# Mutations in a nanobody designed against a DUF4258 domain-containing protein

The target is a DUF4258 domain-containing protein from the Terrabacteria group.

Target sequence: MDIKQIRNKILTGEWVLSQHARKRAGQRCVKNFEIVIAIANGEILENYPEDQRGHSCLVLGYTKDGKALHAVCGFDPCGTLVIITVYFPEPPKWKDPKTRGKDV

Starting nanobody, numbered sequentially along the chain: DVQLVESGGGLVQAGGSLRLSCAASGFTIRSYLVYWGRQAPGKGREWVSFINGEGGIIAYASSVKGRFTISRDNAKNTLYLQMNNLKPEDTALYYCAKLDKDDDSGGISWGQGTQVTVSS

A model of the two together, with the target as the first chain:
Amino acid sequence: MDIKQIRNKILTGEWVLSQHARKRAGQRCVKNFEIVIAIANGEILENYPEDQRGHSCLVLGYTKDGKALHAVCGFDPCGTLVIITVYFPEPPKWKDPKTRGKDV
Amino acid sequence: DVQLVESGGGLVQAGGSLRLSCAASGFTIRSYLVYWGRQAPGKGREWVSFINGEGGIIAYASSVKGRFTISRDNAKNTLYLQMNNLKPEDTALYYCAKLDKDDDSGGISWGQGTQVTVSS
Repeated sequence: MDIKQIRNKILTGEWVLSQHARKRAGQRCVKNFEIVIAIANGEILENYPEDQRGHSCLVLGYTKDGKALHAVCGFDPCGTLVIITVYFPEPPKWKDPKTRGKDV
Repeated sequence: DVQLVESGGGLVQAGGSLRLSCAASGFTIRSYLVYWGRQAPGKGREWVSFINGEGGIIAYASSVKGRFTISRDNAKNTLYLQMNNLKPEDTALYYCAKLDKDDDSGGISWGQGTQVTVSS
């Protein structure tokens, strides 16, 4: 996964939210513009080459107000960026935006 | 009504410079992500450069980094792109785009664009 390709797709409108991501964004009150801003200035934290939907990755970015946002991203067969899920990283699963917590 | 009007395009020789402007109306550019994209003939749209919020974050596509400079004038509600050392591959329709705060599909409003043609 290449952050430059992801950034290009998000900033040219060639992306979609999965049905799961739309539900999660609504539950967390995450607006589409916050997702776009976060990915546009984001970085890849983790790669998931064995995802059942193909290669995906975790992008860390920050909203306009500086709040950390995680987005799991992949590409569909047509090259459209798919936002698979979004959430705010919080304890205990995430110790900080870049570091997984040790608890389960 | 939201409008984005680009200007400053034209025909220029390779190695030359142009300054593009994007005049915004119907919204305050300070409050939104407003950025530059381009579309070469027969190609898809390509992101060029953005400036976020109060100017804290600026980014460029790798193909233009070091040659293009984005800026804005909040008092004139205008976004700029200074393009130096232009190359034939920079030939494209250049447009500004506004990220909408609404939850609609795509969430982007586009200007009409200004043509930049770089001759070898």

All structures and binding outcomes here are computational predictions, and none has been measured.

## F50Y

In the prediction, F50Y in CDR2 makes the nanobody bind better. F50 lies against target L11, A40 and N41. Tyrosine gives up N41 but keeps the others, and its hydroxyl hydrogen-bonds to the A40 backbone. Binder D104 and S105 also gain hydrogen bonds to target N32, so the benefit may not be purely local. The mutation is carried forward.

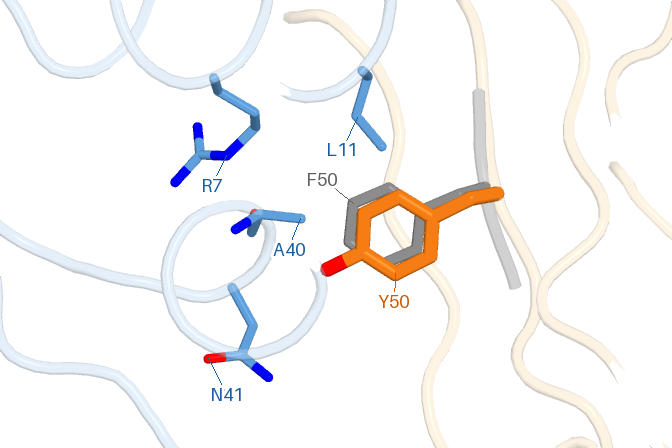
F50Y beside target R7, L11, A40 and N41, with the old side chain gray, the new one orange and target residues blue. In every panel, a dashed line is a polar contact in that particular model; the text goes by what most predictions agree on, which may be fewer bonds.

## Y50I

Modeling suggests that with Y50I the binder loses much of its affinity. Tyrosine contacts target L11 and A40, whereas the isoleucine variant cannot be placed reliably on the target. A shorter, branched side chain probably cannot cover the same surface as the ring.

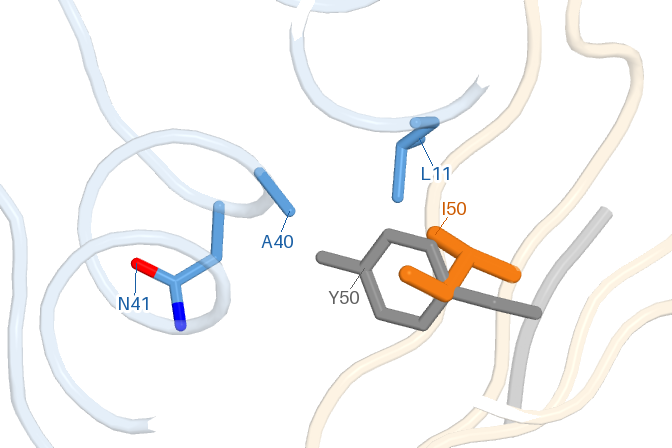
Y50I with target L11, A40 and N41.

## I108V

I read I108V in CDR3 as a large predicted loss for binding. I108 rests against target T12, and with valine no dependable binding arrangement emerges. Since only a methylene group is removed, the fit here may be sensitive to side-chain length.

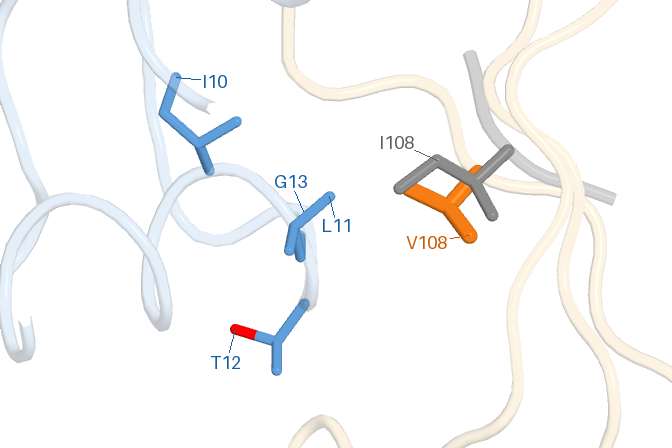
I108V with target I10, L11, T12 and G13.

## D104N

According to the prediction, the CDR3 variant D104N binds worse than the best design so far. D104 hydrogen-bonds to target N32 through both its backbone and its side chain. Asparagine keeps only the bond from its own backbone, and binder S105 loses its bond to N32. The carboxylate may be the better acceptor for holding this loop in place.

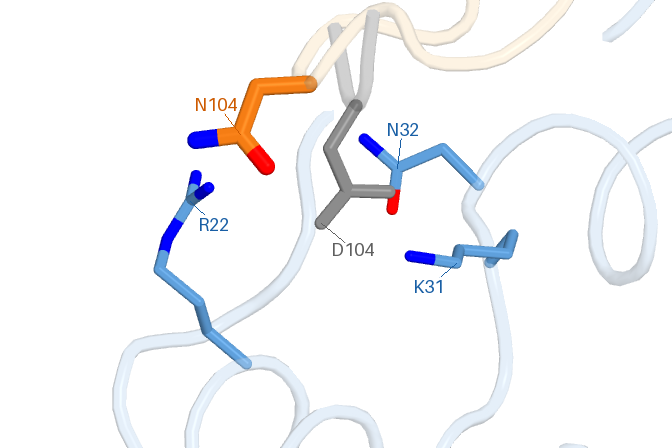
D104N with target R22, K31 and N32.

## K101H

The binder is changed by K101H in CDR3, with essentially no net effect on predicted binding. K101 touches target F33 but sits near the like charge of target K64. Histidine, mostly neutral, contacts both residues, so easing the repulsion seems insufficient in this variant. The mutation is not kept.

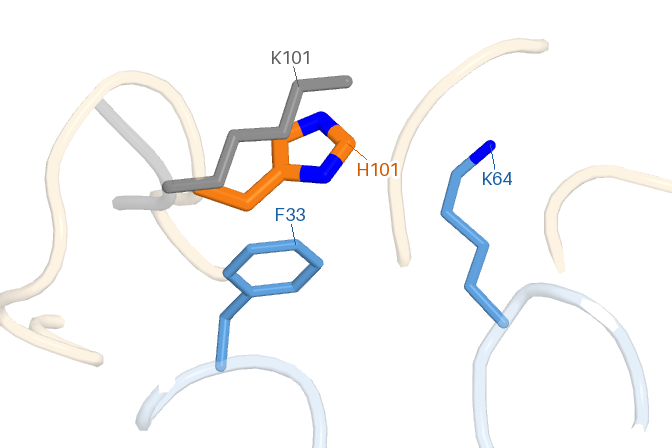
K101H with target F33 and K64.

## D104W

D104W makes the nanobody bind worse in the model. The complex becomes too uncertain for new contacts to be assigned. A bulky indole presumably cannot reproduce the hydrogen bond from aspartate to the backbone of target N32.

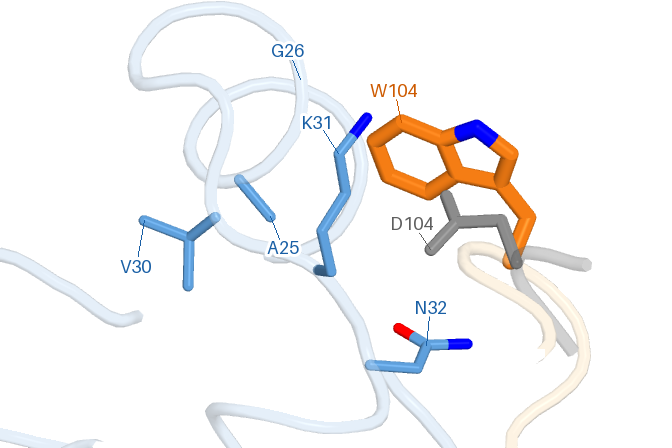
D104W with target A25, G26, V30, K31 and N32.

## I108Q

With I108Q, modeling suggests a steep drop in affinity. No trustworthy placement is found to show what becomes of the contact with target T12. Flexible, polar glutamine may be a poor substitute for the compact hydrocarbon of isoleucine.

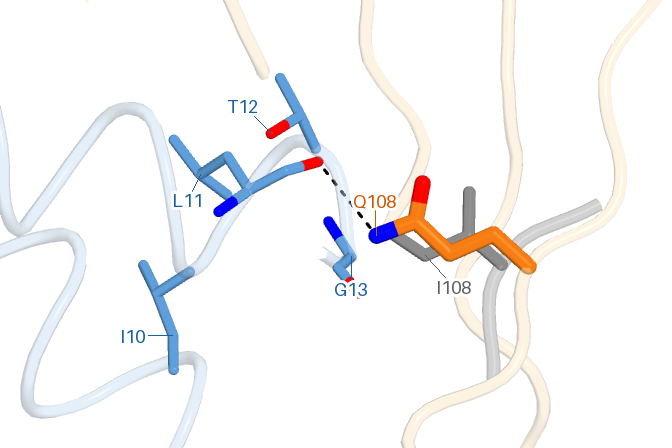
I108Q with target I10, L11, T12 and G13.

## D104L

I take D104L to be a large loss for predicted binding. Leucine resembles aspartate in shape, but its side chain cannot hydrogen-bond to target N32, and the variant has no well-defined position on the target. Together with D104N and D104W, this suggests that the carboxylate matters.

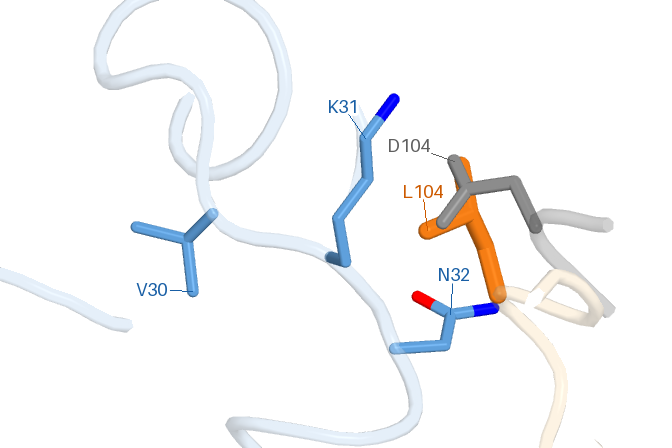
D104L laid onto the earlier design's pose, with target V30, K31 and N32.

## K101E

The K101E variant is predicted to bind far better than the best design so far. Glutamate keeps the contact with target F33 and lies against target K64, forming a salt bridge where like charges previously met. That attraction probably explains the gain, which comes even though binder Y50 loses its packing against target A40. K101E is carried forward with F50Y.

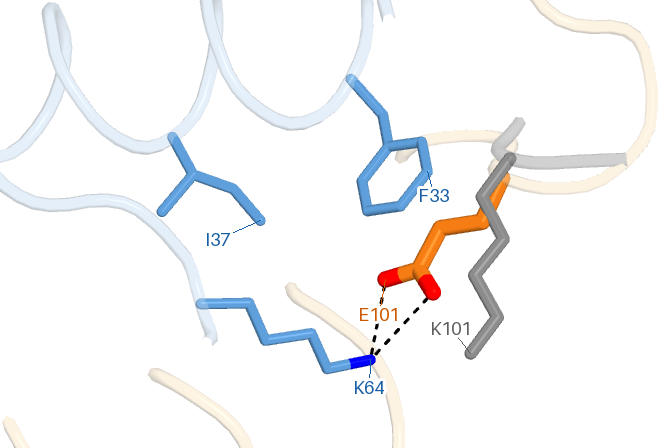
K101E with target F33, I37 and K64.

## E101D

The binder is changed by E101D, and the computed result is impaired binding. Aspartate retains the charge and still touches target F33, but it loses both the packing and the salt bridge with target K64. Being a methylene shorter, it apparently cannot reach.

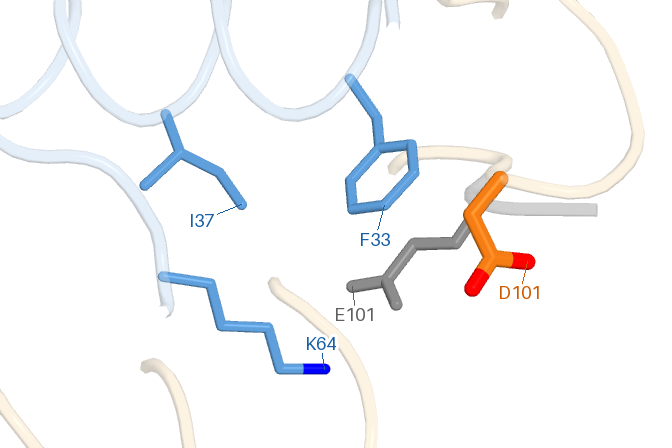
E101D with target F33, I37 and K64.

## D102L

D102L in CDR3 makes the nanobody a worse predicted binder. Neither residue contacts the target consistently, and binder Y50 even regains its packing against target A40. The contacts do not explain this loss, although an effect on loop shape or overall charge is possible.

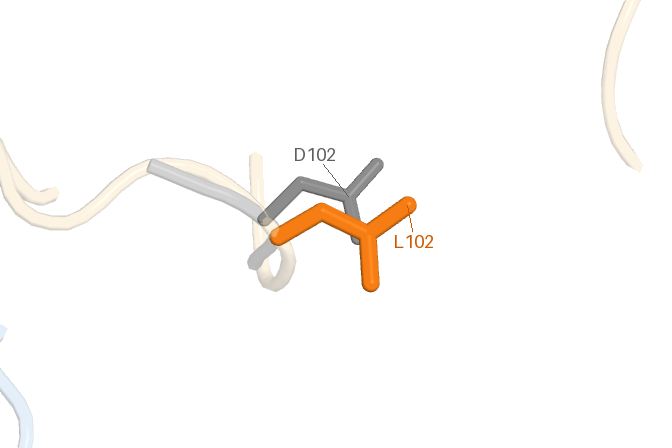
D102L, with no target residue near enough to be drawn.

## Y35K

Modeling indicates that Y35K in CDR1 costs the binder a great deal of affinity. Like tyrosine, lysine touches target L11 and hydrogen-bonds to its backbone. Binder R45 and Y50 gain contacts with target N8 and A40 respectively, while binder E101 loses its packing against target K64. These shifts hardly account for the drop, which may reflect the cost of burying a charge beside a leucine.

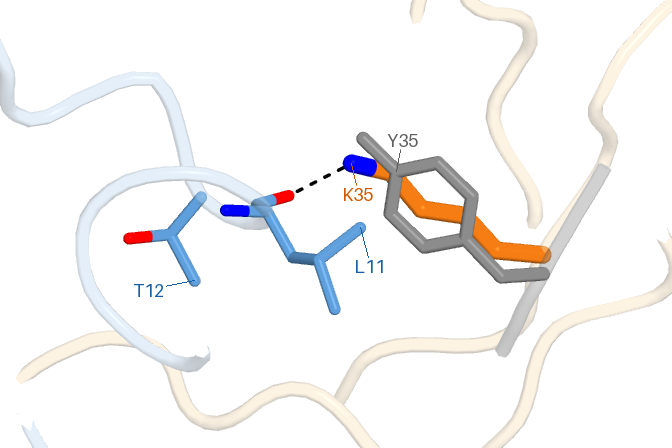
Y35K with target L11 and T12.

## E101W

As I see it, E101W is a major loss for modeled binding. Tryptophan spreads across target F33, I37 and K64, but the salt bridge disappears, as does a hydrogen bond from the backbone of binder S31 to K64. Added nonpolar contact seems unable to replace the charge pairing.

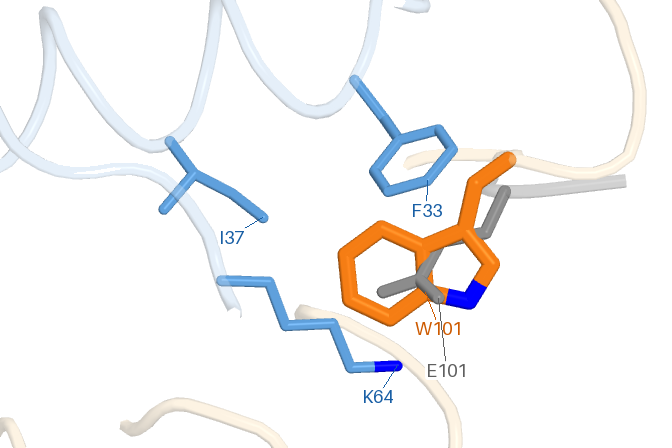
E101W with target F33, I37 and K64.

## L33I

According to the prediction, the CDR1 variant L33I binds worse than the best design so far. Binder L33 only grazes target L11 and I37. Isoleucine settles against I37, and binder Y50 recovers its packing against target A40. These added contacts leave the loss unexplained.

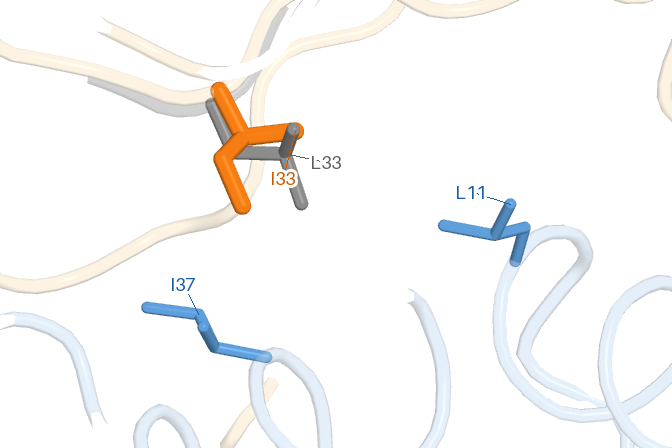
L33I with target L11 and I37.

## I108D

The binder receives I108D, and what follows is severe impairment of predicted binding. Where isoleucine meets target T12, aspartate yields no credible complex to inspect. As with valine and glutamine, the likely difficulty is that it cannot supply the nonpolar shape of isoleucine.

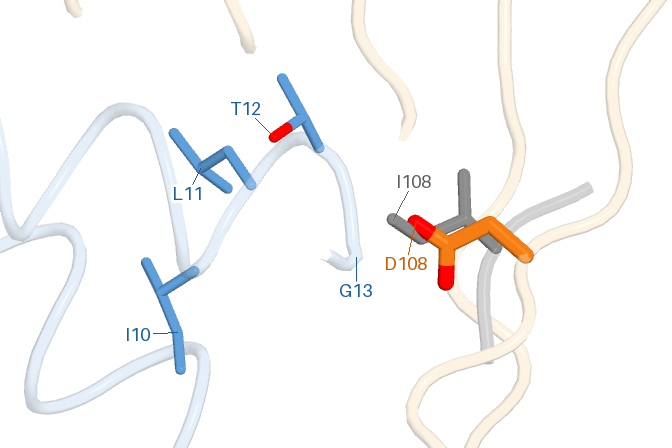
I108D with target I10, L11, T12 and G13.

## Y35L

In the model, Y35L makes the nanobody bind better. Leucine stays against target L11 without the hydrogen bond that tyrosine makes. Binder Y50 trades its hydrogen bond to target A40 for packing, while binder E101 and I108 lose their packing against target K64 and T12 respectively. The contacts alone do not explain the gain, but a better nonpolar fit at L11 is plausible. Y35L is carried forward with F50Y and K101E.

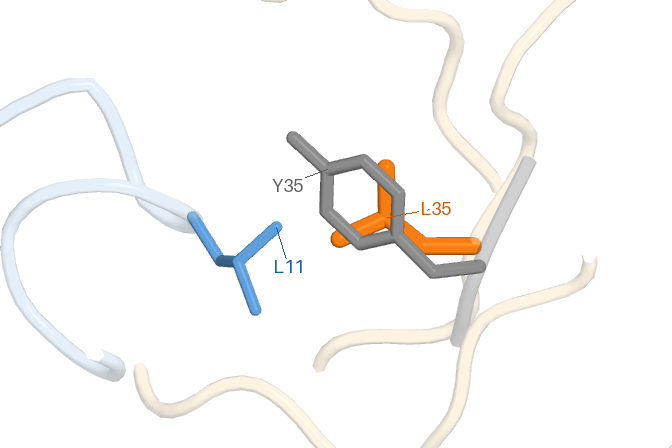
Y35L with target L11.

## G106V

Modeling suggests that affinity falls sharply with G106V in CDR3. Glycine brushes target W15, N32, F33 and V36, whereas valine makes no lasting contact. The backbones of binder D104 and S105 lose their hydrogen bonds to N32. A new salt bridge from binder D103 to target K31, and contacts from binder I108 to target L11 and T12, do not compensate. The loop probably needs the small size or flexibility of glycine to lie close.

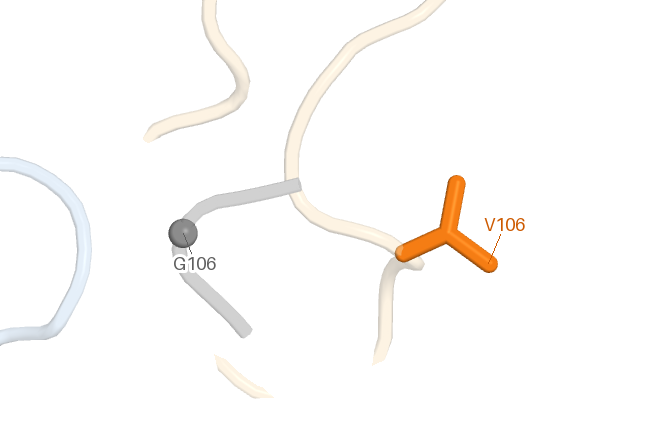
G106V, with the old binder laid onto the new pose and no target residue near enough to be drawn.

## Y50V

I regard Y50V as a large predicted loss for binding. Valine still touches target L11 but no longer reaches A40, although binder L33 and I57 gain contacts with target I37 and N41 respectively. As with Y50I, a ring spanning L11 and A40 appears hard to replace.

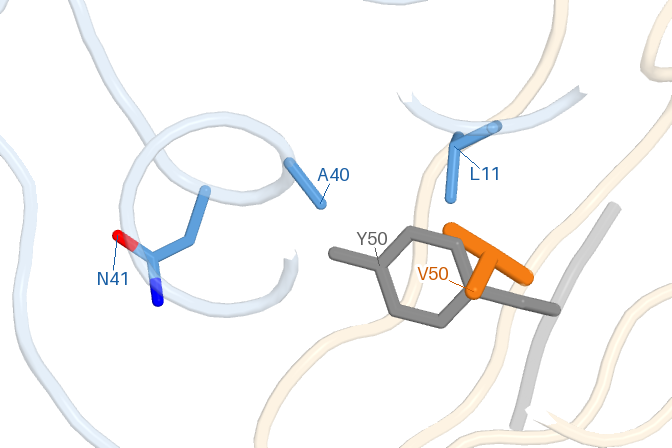
Y50V with target L11, A40 and N41.

## Y35L, F50Y and K101E together

The best design overall carries Y35L, F50Y and K101E. It is predicted to bind far better than the starting nanobody, and its interface is modeled with confidence.

Final sequence: DVQLVESGGGLVQAGGSLRLSCAASGFTIRSYLVLWGRQAPGKGREWVSYINGEGGIIAYASSVKGRFTISRDNAKNTLYLQMNNLKPEDTALYYCAKLDEDDDSGGISWGQGTQVTVSS

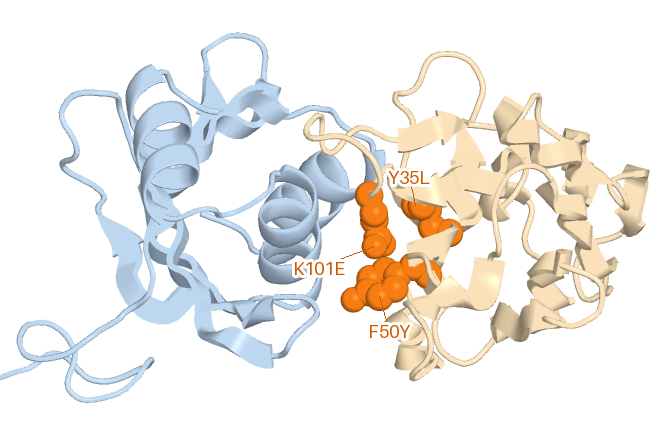
The whole final complex, with the target pale blue, the binder pale orange and the side chains changed by Y35L, F50Y and K101E as orange spheres.

The predictions favor a binder that covers the nonpolar surface of the target's helices. Target L11 is met by binder L35, W47 and Y50, with leucine preferred at 35 and an aromatic ring, ideally tyrosine, at 50 to reach target A40. Binder W47 also engages target R7 and N8, binder W110 meets target T12, and binder L99 covers target F33, V36 and I37, though these three binder positions are untested.

Among the polar contacts, the predictions favor glutamate at binder position 101, long enough to pair with target K64, which also bonds to the backbone of binder S31. They favor keeping binder D104 and G106, probably to hold the CDR3 backbone against target N32, and keeping binder L33, D102 and I108, although these lack firm contacts in the final complex.

They disfavor lysine at binder position 35, small branched residues at 50, a shorter acid or a bulky tryptophan at 101, loss of the carboxylate at 104 and valine at 106. Extra contacts alone are a poor guide, since several variants gain them and are still predicted to bind worse.